# Changes to a minibinder against shikimate kinase

The target is shikimate kinase from Verrucomicrobiales.

Target sequence: MAHGETFPSENIILIGFMGSGKSSVARDLSGALGYPVLDTDSLVVERAGKPIRKIFEDNGEEDFRDLETTILTELEQAGPRHRIIATGGGIIERPTNRDILKRMGFVVWLMASPGEILRRTAKNRERPLLNNEDPEGTINRLLEKRVEFYRDTAHQEIETDDLTFPEISTGIVESARYFFSS

Starting binder: MSEVERKLAKKLYRFVLRKIGKGESDEKIYRQLLKIAVKFNEKEGGITPKDIRKIVQKLYRLYVKLQKLYEKGKLTKKIAEEEFKKALKKL

Folding the sequences together gives this model.
């Protein structure tokens, strides 16, 4: 466990595209482990004092990414914690963020097919990227951009299609036990 | 997928087939799959820890699928082999 650094955090970190089930799995994990849940999008909103849409309008995407990096840096610097951290779908686009995530805990990529993402997000009109003439094409383009970043960052990959959230959480809990053992 | 990884996948598949219908918890099945895979790799080598977790997760997912088919009275050896081949293709 000790590697000449501060005592490692035992965070379980969920990455993945919107609609992959990060929030639901985070709640199941919290119930199973007793760890609190943090959501990086919520933390960015709290820090900025305004919704993500307004951050983009006022200051652009790069400011949003700067806030994500700031939040991650602060979470890492807070010292050893046992937390479930659900992340925004684009947080892995920056190499710095990928490095912080990998150092901070056990990173799990929740994978869902584009069709399943579309099905899960169809009711939520608050997602501007999918509110267009070709939402499946939009999902495919974003996934193509992000897939290698998710893969590079993750310690574990989980195809979520055809699994219930408890079934997904079981695998995460057991794999995390092995990951954090020394 | 390497030859050693395919060998591990087949070993885990045989374990999966033995456990269908036995009533063991999902947690215990996952632990046993992981234990088998880790011990296999200690002996054979050539698989990263990340790839061990990936293969174990795939075979656990297969177990869950086959167990559900078994409970519905729909599982055959042919179906099990087809599902195993699908799982290998996605590695």
């Amino acid at each position: 466990m000790a590697h000449g650094e501060t005592f490692p955090s035992e965070n379980i970190i969920l990455i993945g595209f919107m609609g992959s089930g990060k929030s639901s799995v985070a709640r199941d994990l919290s119930g199973a482990l007793g760890y609190p849940v943090l959501d990086t999008d919520s933390l960015v909103v709290e820090r900025a004092g305004k919704p993500i849409r307004k951050i983009f309008e006022d200051n652009g995407e790069e400011d949003f990414r700067d806030l994500e990096t700031t939040i991650l840096t602060e979470l890492e610097q807070a010292g050893p914690r046992h937390r479930i951290i659900a992340t925004g779908g684009g947080i892995i686009e920056r190499p710095t963020n990928r490095d912080i995530l990998k150092r901070m805990g056990f990173v799990v990529w929740l994978m869902a097919s584009p069709g399943e993402i579309l099905r899960r997000t169809a009711k939520n009109r608050e997602r501007p990227l999918l509110n267009n003439e070709d939402p499946e094409g939009t999902i495919n383009r974003l996934l193509e951009k992000r897939v290698e970043f998710y893969r590079d960052t993750a310690h574990q990959e989980i195809e979520t299609d055809d699994l219930t959230f408890p079934e997904i959480s079981t695998g995460i809990v057991e794999s995390a036990r092995y990951f954090f053992s020394s | 997928m390497s030859e050693v990884e395919r060998k591990l996948a087949k070993k885990l598949y045989r374990f999966v087939l033995r456990k269908i219908g036995k009533g063991e918890s999902d947690e215990k099945i996952y632990r046993q799959l992981l234990k088998i895979a880790v011990k296999f790799n200690e002996k054979e080598g050539g698989i990263t820890p990340k790839d061990i977790r990936k293969i174990v997760q795939k075979l656990y997912r297969l177990y869950v699928k086959l167990q559900k088919l078994y409970e519905k009275g729909k599982l055959t050896k042919k179906i099990a082999e087809e599902e195993f081949k699908k799982a290998l293709k996605k590695l």

All structures and effects on binding described here are computed predictions, presumably reasonable guesses, and none has been measured.

## G23I, L34Y and K68R

This variant ranks worse than the starting design. Originally, binder Leu34 rests against target Tyr178, binder Lys68 forms a salt bridge with target Glu167, and binder Gly23 sits in a loop without steady target contact. The variant cannot be placed reliably on the target, and no single change can be blamed.

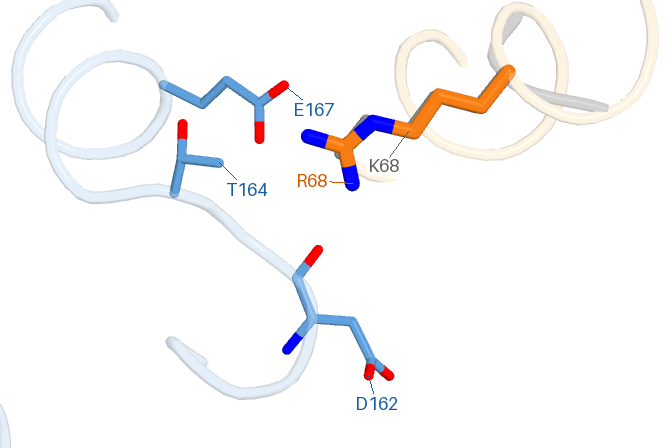
K68R overlaid on the earlier pose, with the old side chain in gray, the new one in orange, and target Asp162, Thr164 and Glu167 in blue. Throughout, dashed lines are the polar contacts of just the one model drawn; the text counts only contacts that most of the models share.

## L34H, L62M and E71K

Predicted binding is weaker than for the starting design, and the pose is uncertain. Of the binder residues replaced, only Leu34 in helix 2 steadily touches the target. A more polar histidine may suit target Tyr178 less well, but the two helix 3 changes could also contribute.

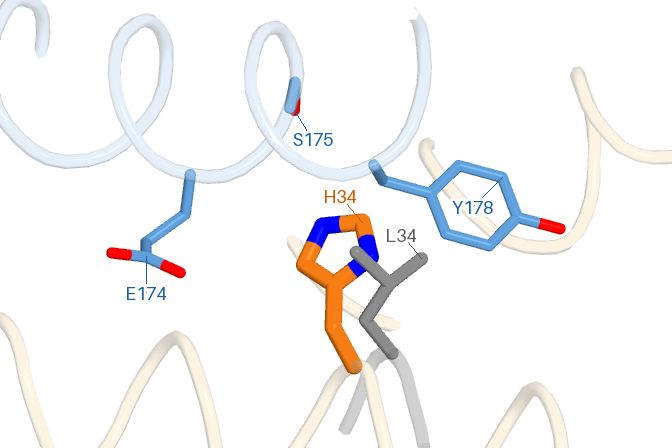
L34H beside target Glu174, Ser175 and Tyr178.

## Y30K

Y30K is expected to reduce affinity relative to the starting design. Binder Tyr30, in helix 2, lies against target Gly171 and Glu174 and hydrogen-bonds to target Gln156 and Ser175. With lysine, no dependable pose emerges. A flexible, charged chain probably covers the surface at the glycine less well than a flat ring.

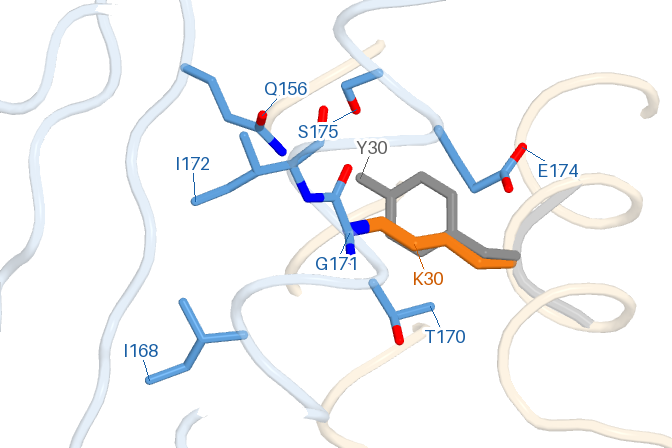
Y30K overlaid on the earlier pose, near target Gln156, Gly171, Glu174 and Ser175.

## R61K

R61K ranks better and becomes the best design so far. Like the arginine, Lys61 in binder helix 3 hydrogen-bonds to the backbone of target Glu159 and Asp161, pairs with the charge of Glu159 and touches target Leu163. It gives up packing against Glu159 and a salt bridge to target Asp162. Elsewhere, binder Arg31 stops packing against target Glu174, and binder Lys54 loses its salt bridge to target Glu157. Lysine may fit the backbone oxygens more comfortably, but the contacts do not explain the gain.

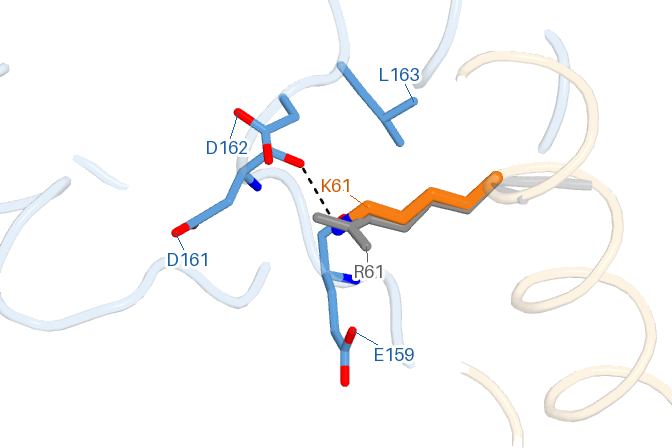
R61K with target Glu159, Asp161, Asp162 and Leu163.

## R31K, L34R and V38G

Computed binding goes down sharply with these helix 2 changes. In the best design so far, binder Arg31 forms a salt bridge with target Glu174, while binder Leu34 and Val38 lean on target Tyr178. The variant has no reliable pose. Lost hydrophobic packing and a helix loosened by glycine are plausible causes that cannot be separated here.

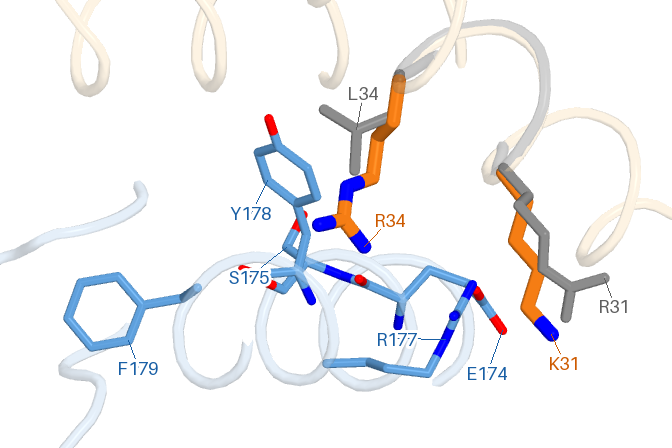
R31K and L34R overlaid on the earlier pose, near target Glu174, Arg177 and Tyr178.

## E27D

The E27D variant is expected to be a much weaker binder. Glu27, in binder helix 2, only grazes target Thr170 and Glu174, yet shortening it by one carbon leaves the binder's placement uncertain. Such light contacts do not account for so large an effect.

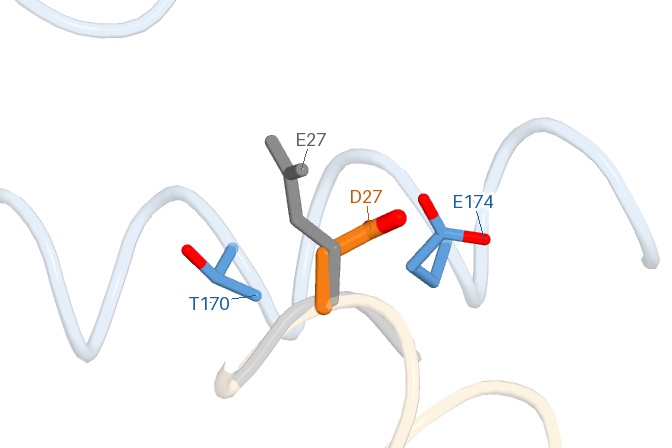
E27D overlaid on the earlier pose, beside target Thr170 and Glu174.

## Q57V, Y60R and K90R

Together these rank far worse than the best design so far, and the pose becomes unreliable. Beforehand, binder Gln57 sits against target Ile158, binder Tyr60 hydrogen-bonds to the backbone of target Glu167, and binder Lys90 just reaches target Glu159. The helix 3 changes at 57 and 60 seem the likelier causes, since they replace firmer contacts, but neither is tested alone.

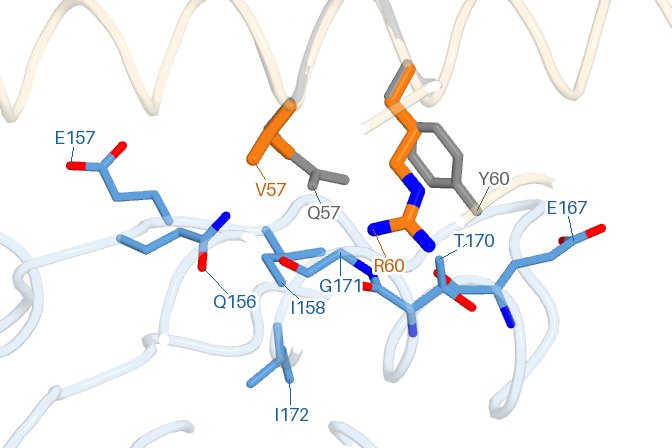
Q57V and Y60R overlaid on the earlier pose, near target Ile158, Glu167 and Thr170.

## E27Q

Predicted binding is much weaker with E27Q. Glutamine keeps the length of binder Glu27 but removes its charge, and no trustworthy pose results. Taken with E27D, this suggests that both reach and negative charge matter, although the faint contacts with target Thr170 and Glu174 do not show why.

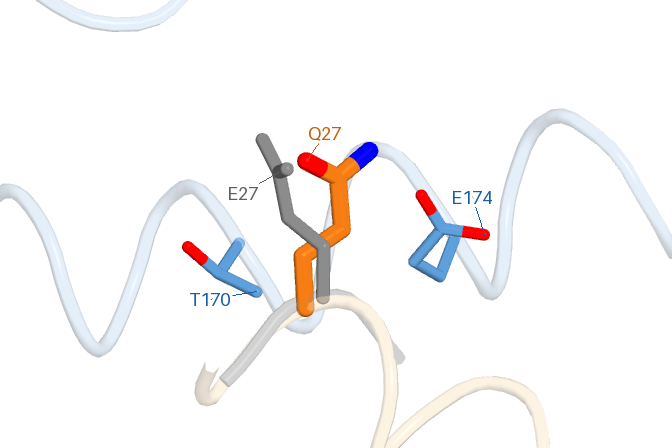
E27Q overlaid on the earlier pose, beside target Thr170 and Glu174.

## K58L

K58L lowers computed binding. Lys58, in binder helix 3, forms a salt bridge with target Glu159, whereas leucine finds no lasting partner. Binder Lys90 now packs against Glu159, apparently without making up the loss. This acidic stretch of the target probably favors a neighbor capable of polar contacts.

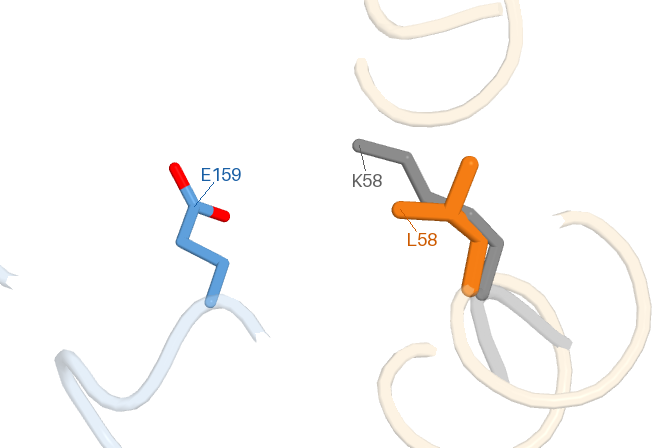
K58L beside target Glu159.

## Y30A

Y30A ranks far worse. Alanine removes both the binder ring that covers target Gly171 and Glu174 and the hydroxyl available to target Gln156 and Ser175. The binder can no longer be placed with confidence, which suggests that this spot needs filling.

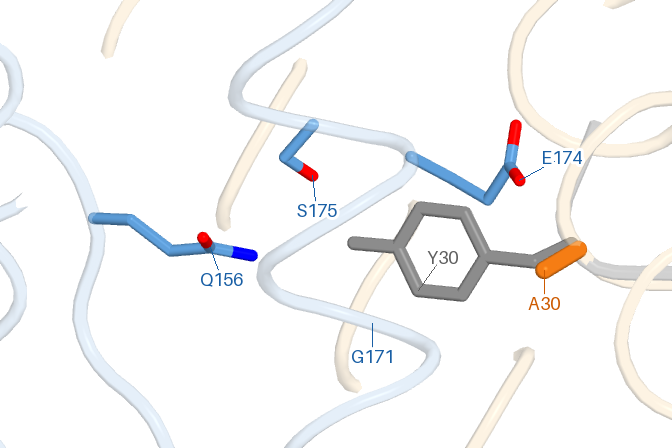
Y30A overlaid on the earlier pose, with target Gln156, Gly171, Glu174 and Ser175.

## Y30H

Y30H is expected to enhance affinity and is carried forward alongside R61K. Binder His30 still lies against target Gly171 and Glu174, though the hydrogen bonds to target Gln156 and Ser175 disappear. Binder Arg53 also gains packing against target Tyr178. Given the lysine and alanine results, a flat ring appears to matter more here than those hydrogen bonds.

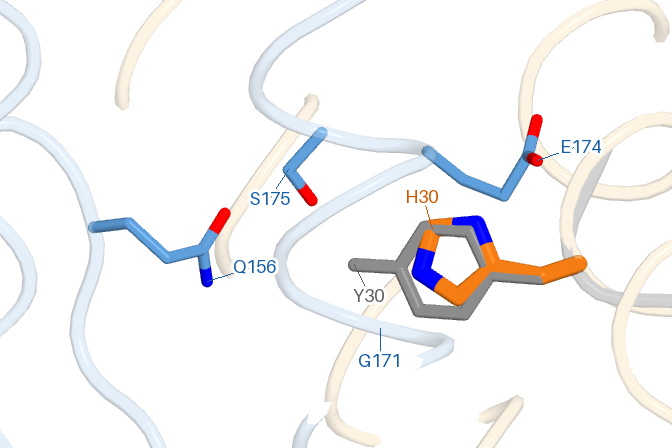
Y30H with target Gln156, Gly171, Glu174 and Ser175.

## R31Y

With R31Y, computed binding falls steeply. Binder Arg31 pairs with target Glu174 but also sits near the positive charge of target Arg177. Tyrosine removes the attraction and the repulsion alike, and leaves the pose in doubt. Its bulky ring may be unable to keep a polar contact with Glu174.

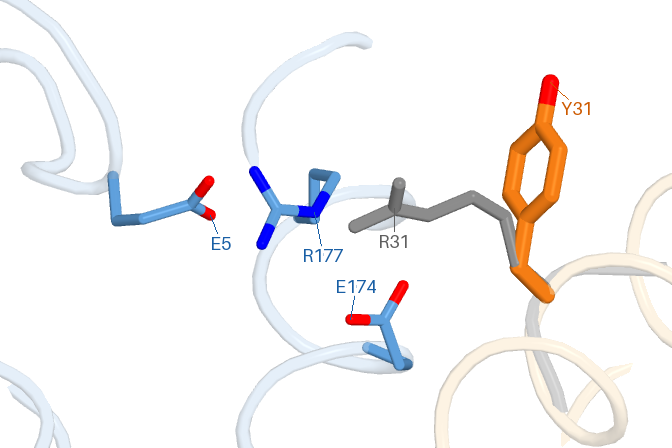
R31Y overlaid on the earlier pose, near target Glu5, Glu174 and Arg177.

## Q57R, Y60E and K61E

This helix 3 variant is expected to be a far weaker binder, and it has no settled pose. It replaces binder Gln57 against target Ile158, binder Tyr60 against target Glu167 and Thr170, and binder Lys61 against target Glu159, Asp161 and Leu163. The new glutamates would face an acidic surface, so repulsion is a likely cause, though each change's share is unknown.

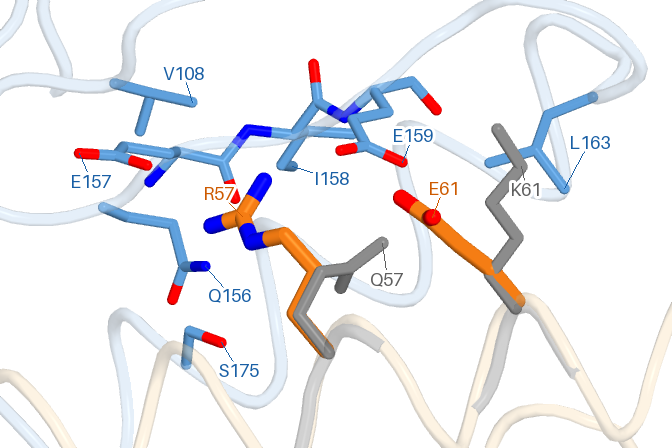
K61E and Q57R overlaid on the earlier pose, near target Glu157, Ile158, Glu159 and Leu163.

## D26L

Predicted binding is much stronger with D26L, which joins Y30H and R61K in the best design so far. Asp26, in binder helix 2, holds a negative charge close to target Glu167. Leucine instead packs against that glutamate, and binder Tyr60 now does too. The gain plausibly comes from trading repulsion for contact with the glutamate's nonpolar stem.

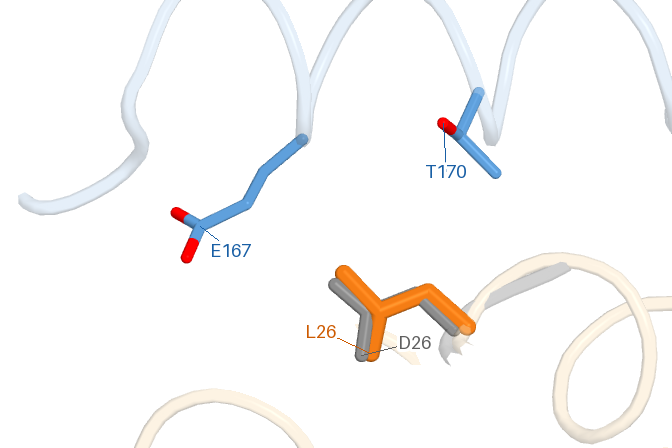
D26L beside target Glu167 and Thr170.

## H30Y, K58Y and K68R

The combination ranks better, and all three changes are kept. The restored binder Tyr30 lies against target Gly171, Glu174 and Ser175. Binder Tyr58 exchanges the salt bridge to target Glu159 for a hydrogen bond to target Glu157, a polar contact that leucine cannot offer. Binder Arg68 retains the salt bridge to target Glu167 and adds a hydrogen bond to the backbone of target Asp162.

Nearby, binder Arg53 gains a backbone hydrogen bond with target Gln156, and binder Lys54 gains packing and a salt bridge with target Glu157. No one change can take the credit, so this does not establish tyrosine as preferable to histidine at position 30.

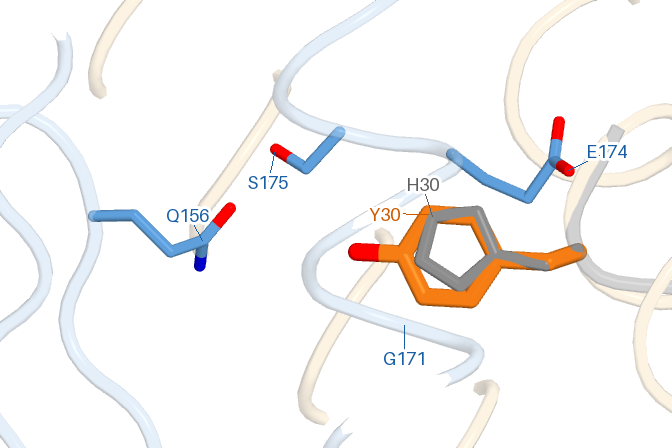
H30Y with target Gln156, Gly171, Glu174 and Ser175.

## R31T, L34Q and P49E

Predicted binding is about the same, and these changes are not kept. Binder Thr31 hydrogen-bonds to target Glu174 in place of the salt bridge, with no like charge near target Arg177. Binder Gln34 preserves the packing against target Tyr178, although binder Arg53 loses it. Binder position 49 makes no steady contact either way. Retaining the same partners at 31 and 34 may explain the tolerance, but opposing effects could also cancel.

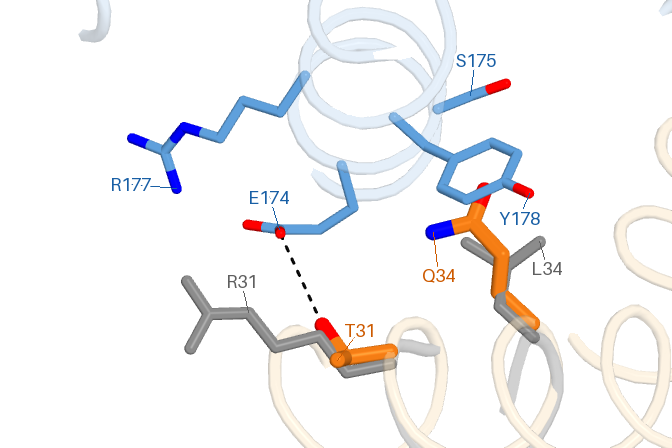
R31T and L34Q with target Glu174, Ser175, Arg177 and Tyr178.

## K90Q

K90Q leaves computed binding essentially unchanged, so the best design so far stands. Lys90, in binder helix 4, packs against target Glu159 and forms a salt bridge with it, while glutamine only brushes it. That bridge may be dispensable because binder Lys61 already pairs with the same glutamate.

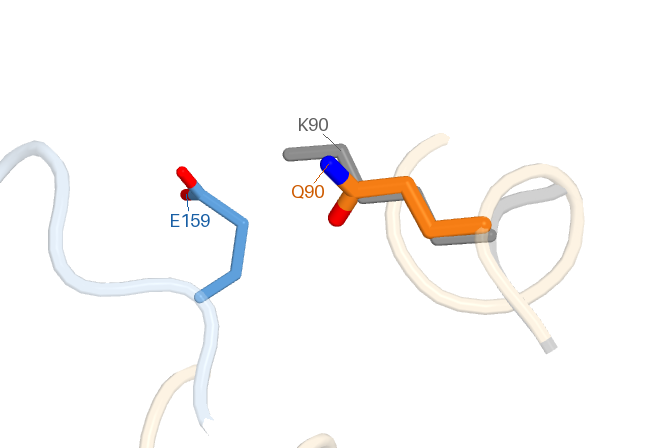
K90Q beside target Glu159.

## The resulting design

The overall best design carries D26L, K58Y, R61K and K68R. It ranks far better than the start, and its interface is predicted with confidence.

Final binder: MSEVERKLAKKLYRFVLRKIGKGESLEKIYRQLLKIAVKFNEKEGGITPKDIRKIVQYLYKLYVKLQRLYEKGKLTKKIAEEEFKKALKKL

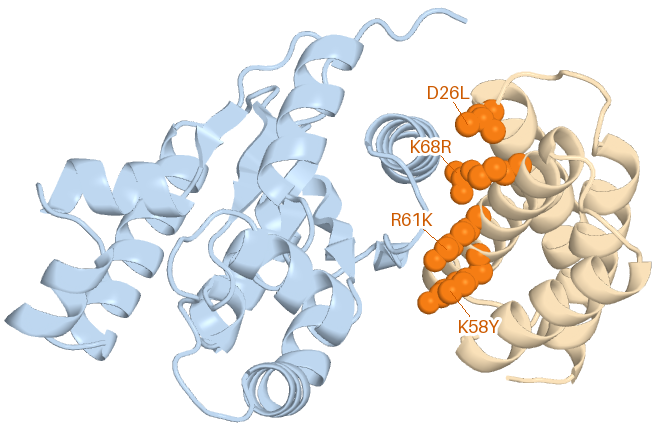
The whole final complex, with the target in pale blue, the binder in pale orange and side chains that differ from the start as orange spheres.

## What this target wants from a binder

Along binder helix 2, the predictions favor close packing against the target helix from Glu167 to Tyr178. Leucine in place of aspartate at binder position 26 gives the clearest gain. Position 30 favors a ring, histidine or tyrosine, over target Gly171, and position 27 favors glutamate for reasons that remain unclear. Binder position 31 appears to need a polar partner for target Glu174, and position 34 a side chain that can lie against target Tyr178.

Along binder helix 3, the predictions favor positive charges and hydrogen-bond donors facing the target's acidic strand and loop. Lysine is preferred to arginine at 61, while Tyr58 and Arg68 are supported only as part of a combination. Binder Lys50, Arg53, Lys54, Gln57, Tyr60, Val64 and Lys65 also carry the modelled interface, though none is tested alone.

The predictions argue against lysine or alanine at binder position 30, aspartate or glutamine at 27, tyrosine at 31 and leucine at 58. They also disfavor aspartate at 26 beside target Glu167 and, less certainly, acidic side chains at binder positions 60 and 61.